# An antibody Fv against an acidic face of acyl carrier protein

The target was the acyl carrier protein of *Falseniella ignava*: MNENSETYTVVRDMIVERFGVEEEKVAPSMTFDDLGADSLDVVELVMDIEDRFDIQFDDDRIGELNNIADAIDYIEELKGA

The starting binder was an antibody Fv: VH: EVHLVESGGALVKPGGSLKLSCAASGFFPKILAMSWVRQTPDKRLEWVATISFDGSETYYPDSVKGQFTISRDNAKNTLYLQMSSLKSEDTAMYYCSIEASKVLLYWGQGTSVTVSS VL: DVLMTQTPLSLPVSLGDQASISCKSSQSLVDDKGINRLEWYLQKPGQSPKLLVYKASNRFSGVPDRFSGSGSGTDFTLKISRVEAEDLGTYYCFQSYTEPLAFGGGTKLEIK

Computed backbone of the complex, before any changes:
Amino acid sequence: MNENSETYTVVRDMIVERFGVEEEKVAPSMTFDDLGADSLDVVELVMDIEDRFDIQFDDDRIGELNNIADAIDYIEELKGA
Amino acid sequence: EVHLVESGGALVKPGGSLKLSCAASGFFPKILAMSWVRQTPDKRLEWVATISFDGSETYYPDSVKGQFTISRDNAKNTLYLQMSSLKSEDTAMYYCSIEASKVLLYWGQGTSVTVSS
Amino acid sequence: DVLMTQTPLSLPVSLGDQASISCKSSQSLVDDKGINRLEWYLQKPGQSPKLLVYKASNRFSGVPDRFSGSGSGTDFTLKISRVEAEDLGTYYCFQSYTEPLAFGGGTKLEIK
């Protein structure tokens, strides 16, 4: 996962907006539990990402994502497809 | 897009049994809970069952506990409701729903159950 | 059990009016994280219910901004700033705080 990527920057900004965390405290290793996200928060974030990047997540793959870095890697995979 | 399609609703006599199904597609079935909600003829809505994403936990209100059994088959993306000892007050439209953090995100079209002699 | 009381039972309006629907719970719906566990659903004629607002004030994806939820604790309100024909139907509040999960009795929004 590339912390300087445009994808990471966009997703970080989404996380800041949705969860009210400080931008400097968002890190690739953060889990959704670290953000205090419940399953509804995750669903809404996934929908925002799908819309922003014009991609569609596979529901089997979403269950395998543990942290922000995993999410960014999957987004990049889908963008390259 | 999320699609939920219920089936199995029928006219049954009091004391009878019925198994409802809900086919799910286009959503995150393996990471979200699923629920059944019924709407009685007077238009009141009543939550009647929830099952966790992996099927390990089930929840019921006292009104149907011991009478209804919720189950899911994640390989088939299908939710079930086994109803037994049916009574006239169980007459309702039964909806399945995808639940996240106890919020009912998406609902199917419903399947009608009528319990009458 | 948490009792959910909605008022009014029926709300006749003209198109373009503002509408306001009240929901009261018999106990606080604030969870251990300070979140109000209250939802609003709309059931249009002949359709299944659809989520409008979750956690008292958050509009679900695709819901127009003329819908707004407010309130806390035991007193909650759904407002529609300019009623349109597609807004007609029955509105239900729902508590997602504690089992058994429970709906209010509904408020039918209809034309005068």

Binder residues carry the prefix VH or VL and are numbered sequentially along each chain; residues without a prefix belong to the target. All structures and outcomes below were predicted by computation, and none was measured experimentally.

The site was largely helical. Its hydrophobic residues, Leu40, Val43, Val46, Met47 and Ile62, lay among carboxylates that included Asp38, Asp41, Glu44, Asp48, Asp59 and Asp60. At the start, CDR-H3 covered Ser39, Leu40 and Val43, while CDR-H1 reached Val46, Asp59, Asp60 and Ile62. The light chain met Asp38, Leu40, Asp41 and Glu44. Each variant was built on the best design so far, the incumbent, and compared with it.

## 1. VL Phe60Ser

VL Phe60, in CDR-L2, rested its ring against Glu44. Replacing it with serine was predicted to stabilize the complex, and the variant became the incumbent.

VL Ser60 hydrogen-bonded to Glu44, as did the backbone of VL Ser61. Met47 gained packing from VL Ser61 and VH Tyr106, although VH Ser101 lost some contact with Asp38 and Ser39. A small hydrogen-bond donor probably suited the carboxylate better than a nonpolar ring, and may have let the loop approach more closely.

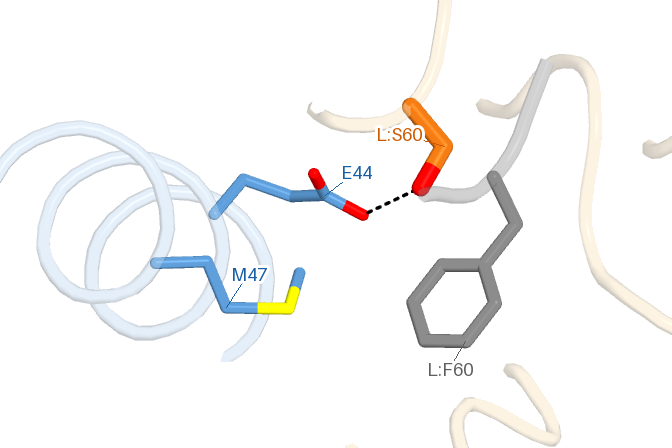
VL Phe60Ser beside Glu44 and Met47, with the old side chain in gray, the new one in orange and target residues in blue. The close-ups each come from a single predicted structure, whose polar contacts are dashed; the text counts only contacts that most of the models share.

## 2. VH Ser101Gly

In CDR-H3, VH Ser101 hydrogen-bonded to Asp38 and Ser39. The glycine variant underperformed in silico and was set aside.

Glycine only grazed Ser39, and new packing between VH Phe27 and Val43 did not compensate. Removing the side chain likely cost local contact and may also have loosened the loop.

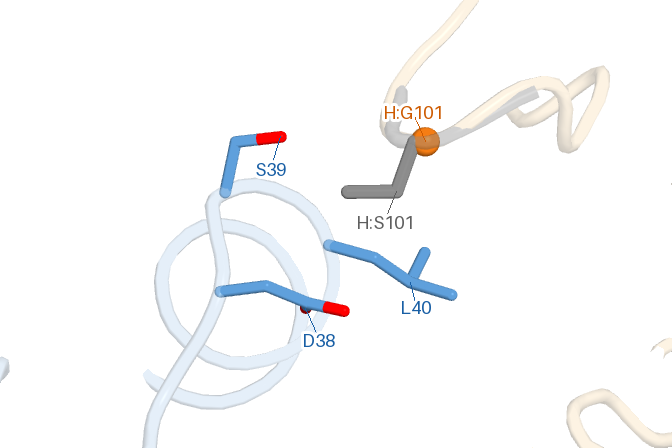
VH Ser101Gly with Asp38, Ser39 and Leu40.

## 3. VL Lys55Tyr

VL Lys55 of CDR-L2 formed salt bridges with Asp38 and Asp41. With tyrosine in its place, the design was inferior by the score, so lysine stayed.

The tyrosine hydrogen-bonded to Asp38 and lay against it and Leu40, while VL Tyr54 gained a hydrogen bond to Asp41. However, the lysine's salt bridges were gone, along with the one from VL Arg37 to Asp38. Neutral contacts were apparently a poor substitute for positive charge beside these clustered aspartates.

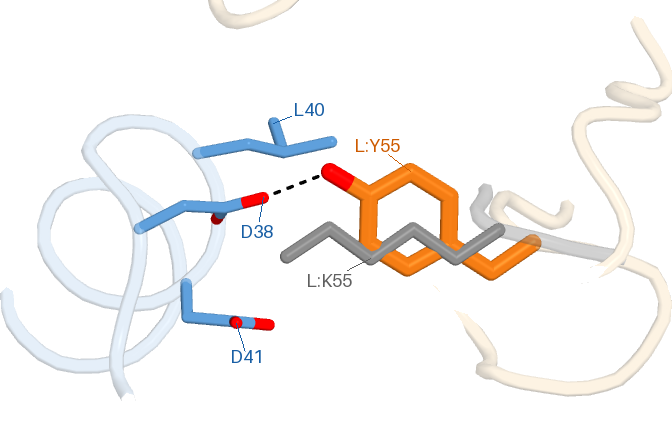
VL Lys55Tyr with Asp38, Leu40 and Asp41.

## 4. VL Tyr54Arg

The framework residue VL Tyr54 hydrogen-bonded to Arg18 and leaned against Leu40 and Glu44. Arginine here was predicted to destabilize the complex greatly, and the incumbent stood.

No reliable binding arrangement emerged, so the new contacts were unknown. Although the site was acidic overall, the edit plausibly removed a useful aromatic surface and brought a positive charge near Arg18.

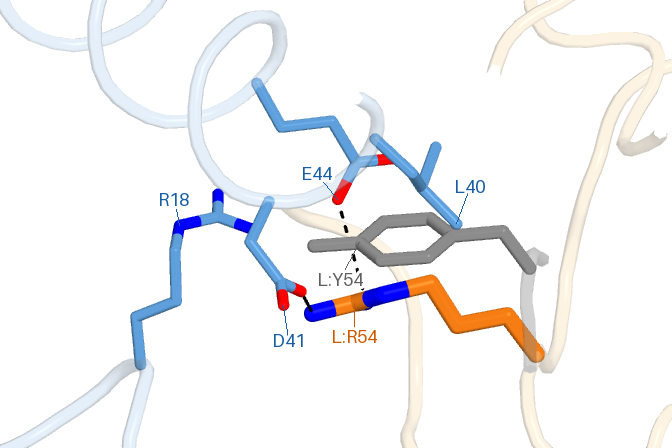
VL Tyr54Arg among Arg18, Leu40, Asp41 and Glu44.

## 5. VH Phe27Asn

VH Phe27, in CDR-H1, lay along Gln56, Phe57 and Asp58 in a target loop. The asparagine variant was about level with the incumbent by the score and was not adopted.

Asparagine kept only the Gln56 contact, while VL Ser61 gained a hydrogen bond to the backbone of Asp48. Either the ring contributed little in this arrangement, or the gain elsewhere offset its loss.

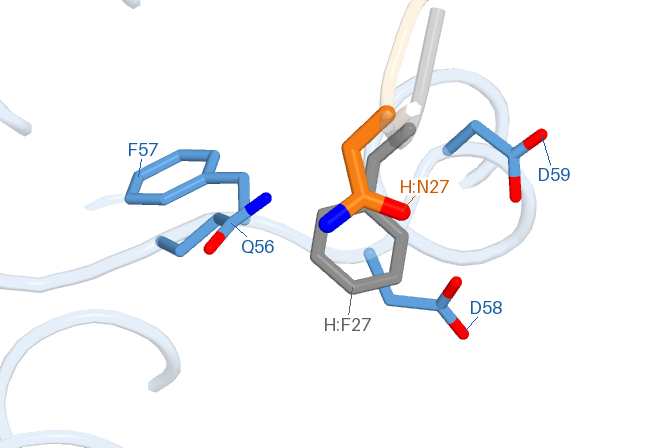
VH Phe27Asn alongside Gln56, Phe57, Asp58 and Asp59.

## 6. VH Val103Thr + VH Leu105Arg

In CDR-H3, VH Val103 touched Leu40, and VH Leu105 touched both Leu40 and Val43. Changing them to threonine and arginine, respectively, gave a variant that underperformed in silico. Neither edit was kept.

Threonine still met Leu40. Arginine lay against Glu44 and Met47 and formed a salt bridge with Glu44, while VL Ser61 lost its Met47 contact. The new ion pair may not have repaid the loss of nonpolar cover over Leu40 and Val43, though the effects of the two edits could not be separated.

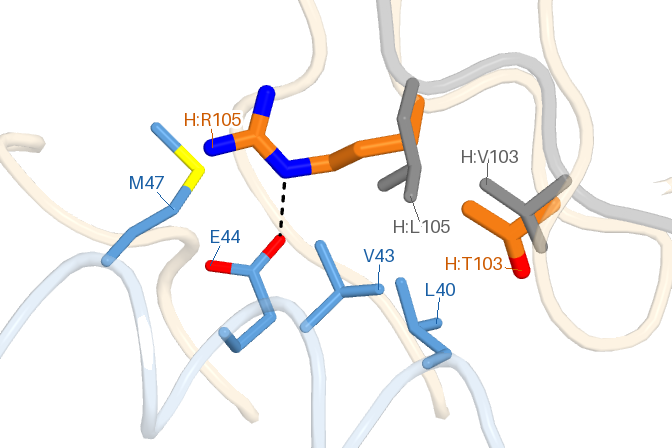
VH Val103Thr + VH Leu105Arg with Leu40, Val43, Glu44 and Met47.

## 7. VH Phe27Tyr + VL Lys55Ser

This variant added a hydroxyl to VH Phe27, which contacted Gln56, Phe57 and Asp58, and put serine in place of VL Lys55, the partner of Asp38 and Asp41. It was far inferior by the score and was discarded.

The Fv could not be placed on the target with confidence. Loss of the lysine's salt bridges was a reasonable suspect, given variant 3, but the tyrosine may also have contributed.

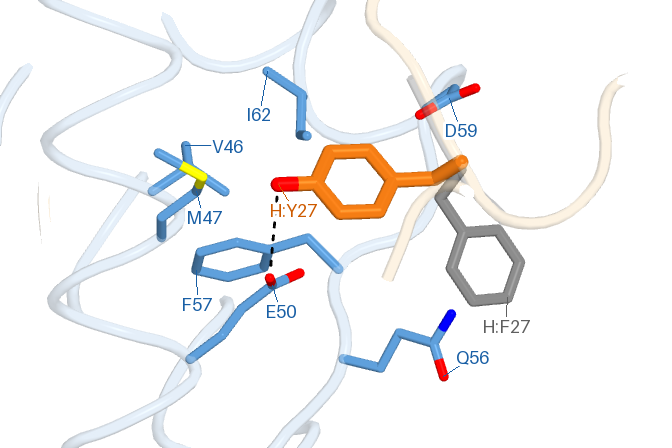
VH Phe27Tyr with Val46, Met47, Glu50, Gln56, Phe57, Asp59 and Ile62.

## 8. VH Ile31Lys

VH Ile31 of CDR-H1 had no persistent contact with the target. Substituting lysine left the predicted stability essentially unchanged, and the incumbent remained.

Lysine found no lasting partner either, although VL Ser61 gained a hydrogen bond to the Asp48 backbone. An unpaired positive charge seemed to offer little, even against an acidic target.

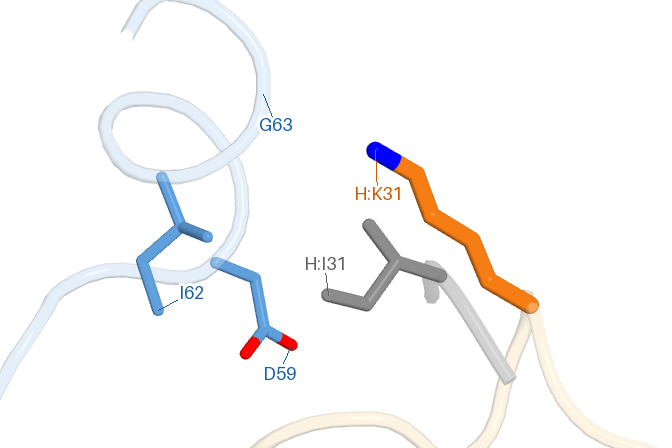
VH Ile31Lys with Asp59, Ile62 and Gly63.

## 9. VL Tyr54Glu

Glutamate replaced the VL Tyr54 side chain that contacted Arg18, Leu40 and Glu44. The variant underperformed severely in silico and was dropped.

Its binding geometry was too uncertain to interpret. Glutamate could in principle have paired with Arg18, but it also risked repulsion from Glu44. Since both charges had now fared badly here, loss of the tyrosine itself was the simplest shared explanation.

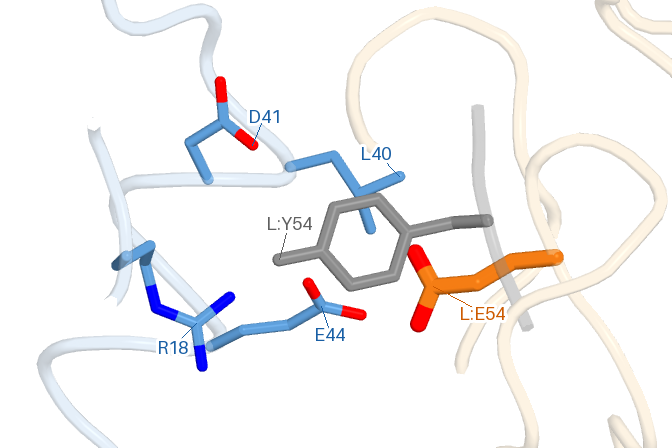
VL Tyr54Glu among Arg18, Leu40, Asp41 and Glu44.

## 10. VH Phe28Leu + VH Ser101Thr

VH Phe28 of CDR-H1 sat against Ile62, and VH Ser101 hydrogen-bonded to Asp38 and Ser39. With leucine and threonine at these positions, the design roughly tied the incumbent in silico and was not carried forward.

Leucine contacted Val43 instead, threonine rested on Asp38 without the serine's hydrogen bonds, and the backbone of VH Phe27 bonded to Asp59. Gains and losses may have balanced, suggesting that those serine bonds were replaceable.

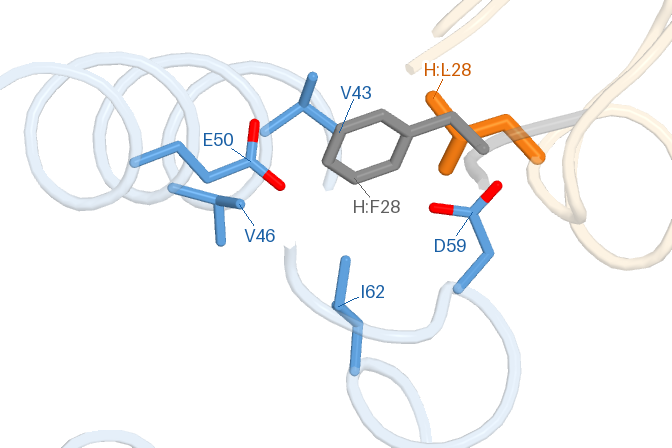
VH Phe28Leu with Val43, Val46, Glu50, Asp59 and Ile62.

## 11. VH Leu105Val

VH Leu105, in contact with Leu40 and Val43, was shortened to valine. This variant was superior by the score and became the incumbent.

Valine only brushed Leu40, Val43, Glu44 and Met47, and VH Ser101 lost its hydrogen bond to Asp38, so the local contacts did not explain the result. Elsewhere, VH Phe27 gained packing against Val46, Asp59 and Ile62. A smaller nonpolar residue in CDR-H3 may have allowed CDR-H1 to settle more fully onto the target.

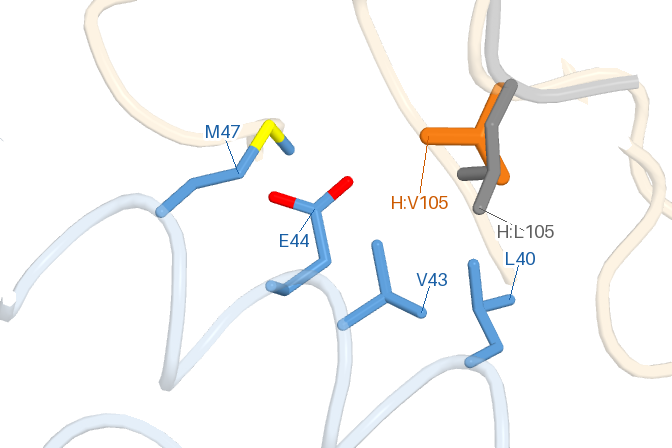
VH Leu105Val with Leu40, Val43, Glu44 and Met47.

## 12. VH Ala100Arg

VH Ala100 of CDR-H3 was tucked against Ser39 and Leu40. A large destabilization of the complex was predicted for arginine, and alanine was retained.

The variant gave no dependable model of the interface. Most likely, a space suited to a methyl group could not accommodate a long, charged side chain.

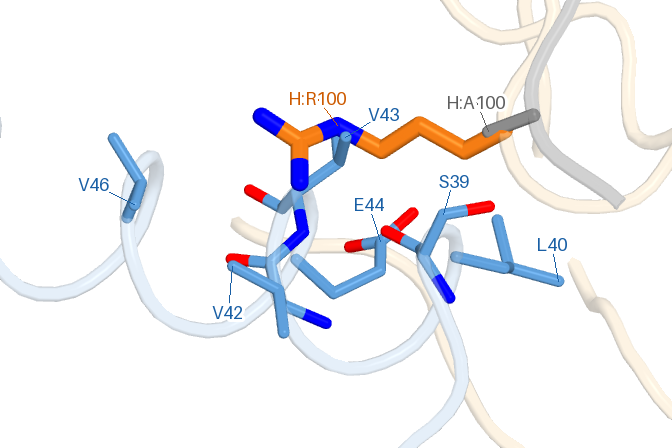
VH Ala100Arg, overlaid on the earlier design's pose, with Ser39, Leu40, Val42, Val43, Glu44 and Val46.

## 13. VL Ser60Asp + VL Ser61Asp

VL Ser60 hydrogen-bonded to Glu44. Its neighbor VL Ser61 bonded to Glu44 through its backbone, touched Met47 and hydrogen-bonded to Asp48. Converting both serines to aspartate made the design far inferior by the score, and the incumbent held.

How this variant would sit on the target remained unresolved. Carboxylates facing Glu44 and Asp48 would be expected to turn hydrogen bonding into repulsion, although neither edit was tested alone.

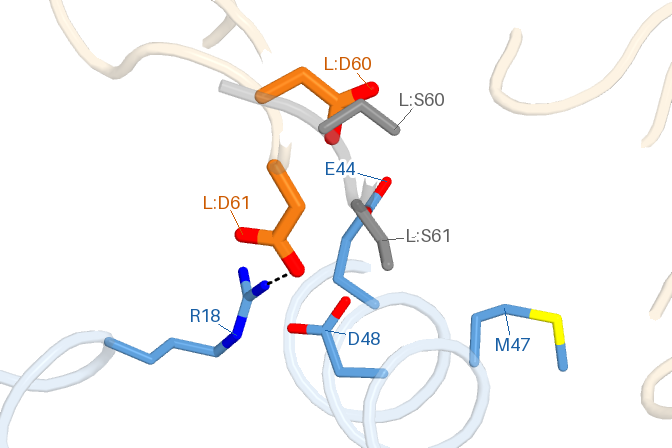
VL Ser60Asp + VL Ser61Asp with Arg18, Glu44, Met47 and Asp48.

## 14. VL Tyr54Asp + VL Arg59Lys

VL Tyr54 covered Leu40 and Glu44 and hydrogen-bonded to Arg18, which also bonded to the backbone of VL Arg59 in CDR-L2. Together, the aspartate and lysine edits were predicted to destabilize the complex strongly. Both were rejected.

Aspartate still touched Leu40 but put its negative charge close to Glu44, and lysine made no consistent contact. VL Ser60 lost its bond to Glu44, and VH Phe27 lost Val46 and Phe57. New contacts from VL Asn58 and VL Ser61 did not make up the difference. The earlier edits at VL position 54 pointed to loss of the tyrosine, perhaps compounded by repulsion, without excluding a role for the lysine.

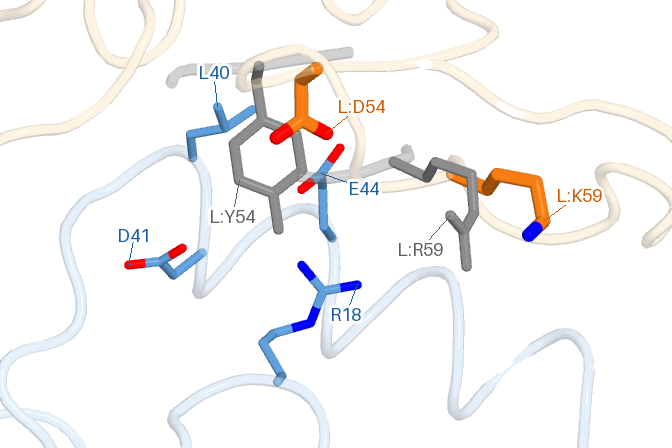
VL Tyr54Asp + VL Arg59Lys with Arg18, Leu40, Asp41 and Glu44.

## 15. VL Ser60Ile

Isoleucine took the place of VL Ser60, a hydrogen-bond partner of Glu44. In silico, the variant underperformed by a wide margin, so serine stayed.

Isoleucine merely pressed against Glu44, and the backbone bond from VL Arg59 to Arg18 disappeared, although VH Ser101 gained one to the Ser39 backbone. As with the original phenylalanine, nonpolar bulk probably crowded the carboxylate without satisfying its need for a donor.

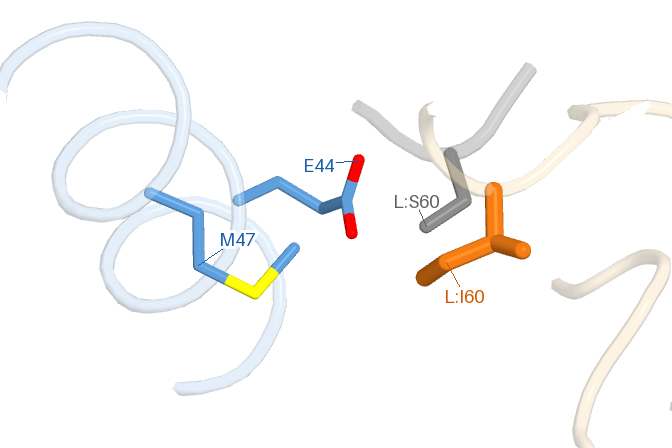
VL Ser60Ile beside Glu44 and Met47.

## 16. VH Phe27Leu + VH Ile31Trp

In the incumbent, VH Phe27 contacted Val46, Phe57, Asp58, Asp59 and Ile62, whereas VH Ile31 only skimmed Ile62. The variant with leucine and tryptophan at these positions outperformed the incumbent in silico and replaced it.

Leucine kept the packing against Phe57, Asp59 and Ile62, and tryptophan added a hydrogen bond to Asp59. An indole NH is a good donor for a carboxylate, so the pair plausibly gained a polar anchor while preserving enough hydrophobic contact. Neither edit could be credited alone.

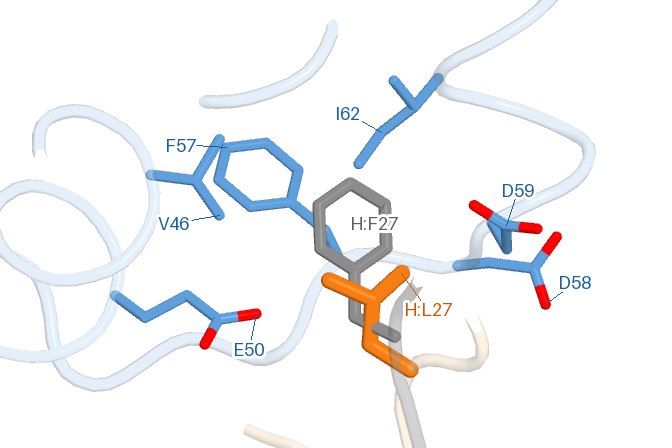
VH Phe27Leu with Val46, Glu50, Phe57, Asp58, Asp59 and Ile62.

## The final design

Variant 16 was the best overall and far superior to the starting Fv by the score. It carried VH Phe27Leu + VH Ile31Trp + VH Leu105Val + VL Phe60Ser, and its interface was predicted with confidence.

Final sequences: VH: EVHLVESGGALVKPGGSLKLSCAASGLFPKWLAMSWVRQTPDKRLEWVATISFDGSETYYPDSVKGQFTISRDNAKNTLYLQMSSLKSEDTAMYYCSIEASKVLVYWGQGTSVTVSS VL: DVLMTQTPLSLPVSLGDQASISCKSSQSLVDDKGINRLEWYLQKPGQSPKLLVYKASNRSSGVPDRFSGSGSGTDFTLKISRVEAEDLGTYYCFQSYTEPLAFGGGTKLEIK

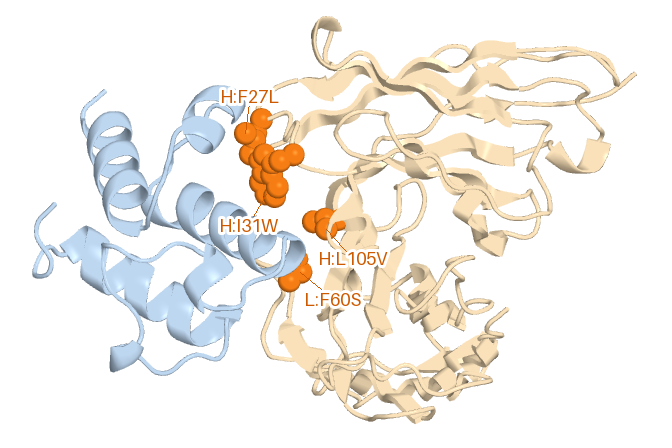
The whole final complex, with the target in pale blue, the binder in pale orange and side chains that differ from the start as orange spheres.

## What this target wants from a binder

On the light chain, the predictions favored tyrosine at VL 54, spanning Arg18, Leu40 and Glu44, and a positive charge at VL 55 for Asp38 and Asp41, accompanied by VL Arg37. Facing Glu44, they favored a small, neutral hydrogen-bond donor at VL 60, with VL Ser61 extending the contact to Met47 and Asp48.

On the heavy chain, they favored a compact CDR-H3 over Ser39 and Leu40: alanine at VH 100, a small hydroxyl-bearing residue at VH 101, and valines at VH 103 and VH 105. In CDR-H1, the preferred combination was leucine at VH 27 against Phe57 and Ile62 with tryptophan at VH 31 bonding to Asp59, while the unedited VH Lys30 paired with Asp60.

The predictions disfavored either charge at VL 54, loss of the charge at VL 55, nonpolar bulk at VL 60, paired carboxylates at VL 60 and VL 61, arginine at VH 100 and glycine at VH 101. Despite the acidity of the site, no variant that added positive charge improved on its incumbent. The modelled gains came with neutral side chains whose size and hydrogen bonding appeared to suit their immediate surroundings.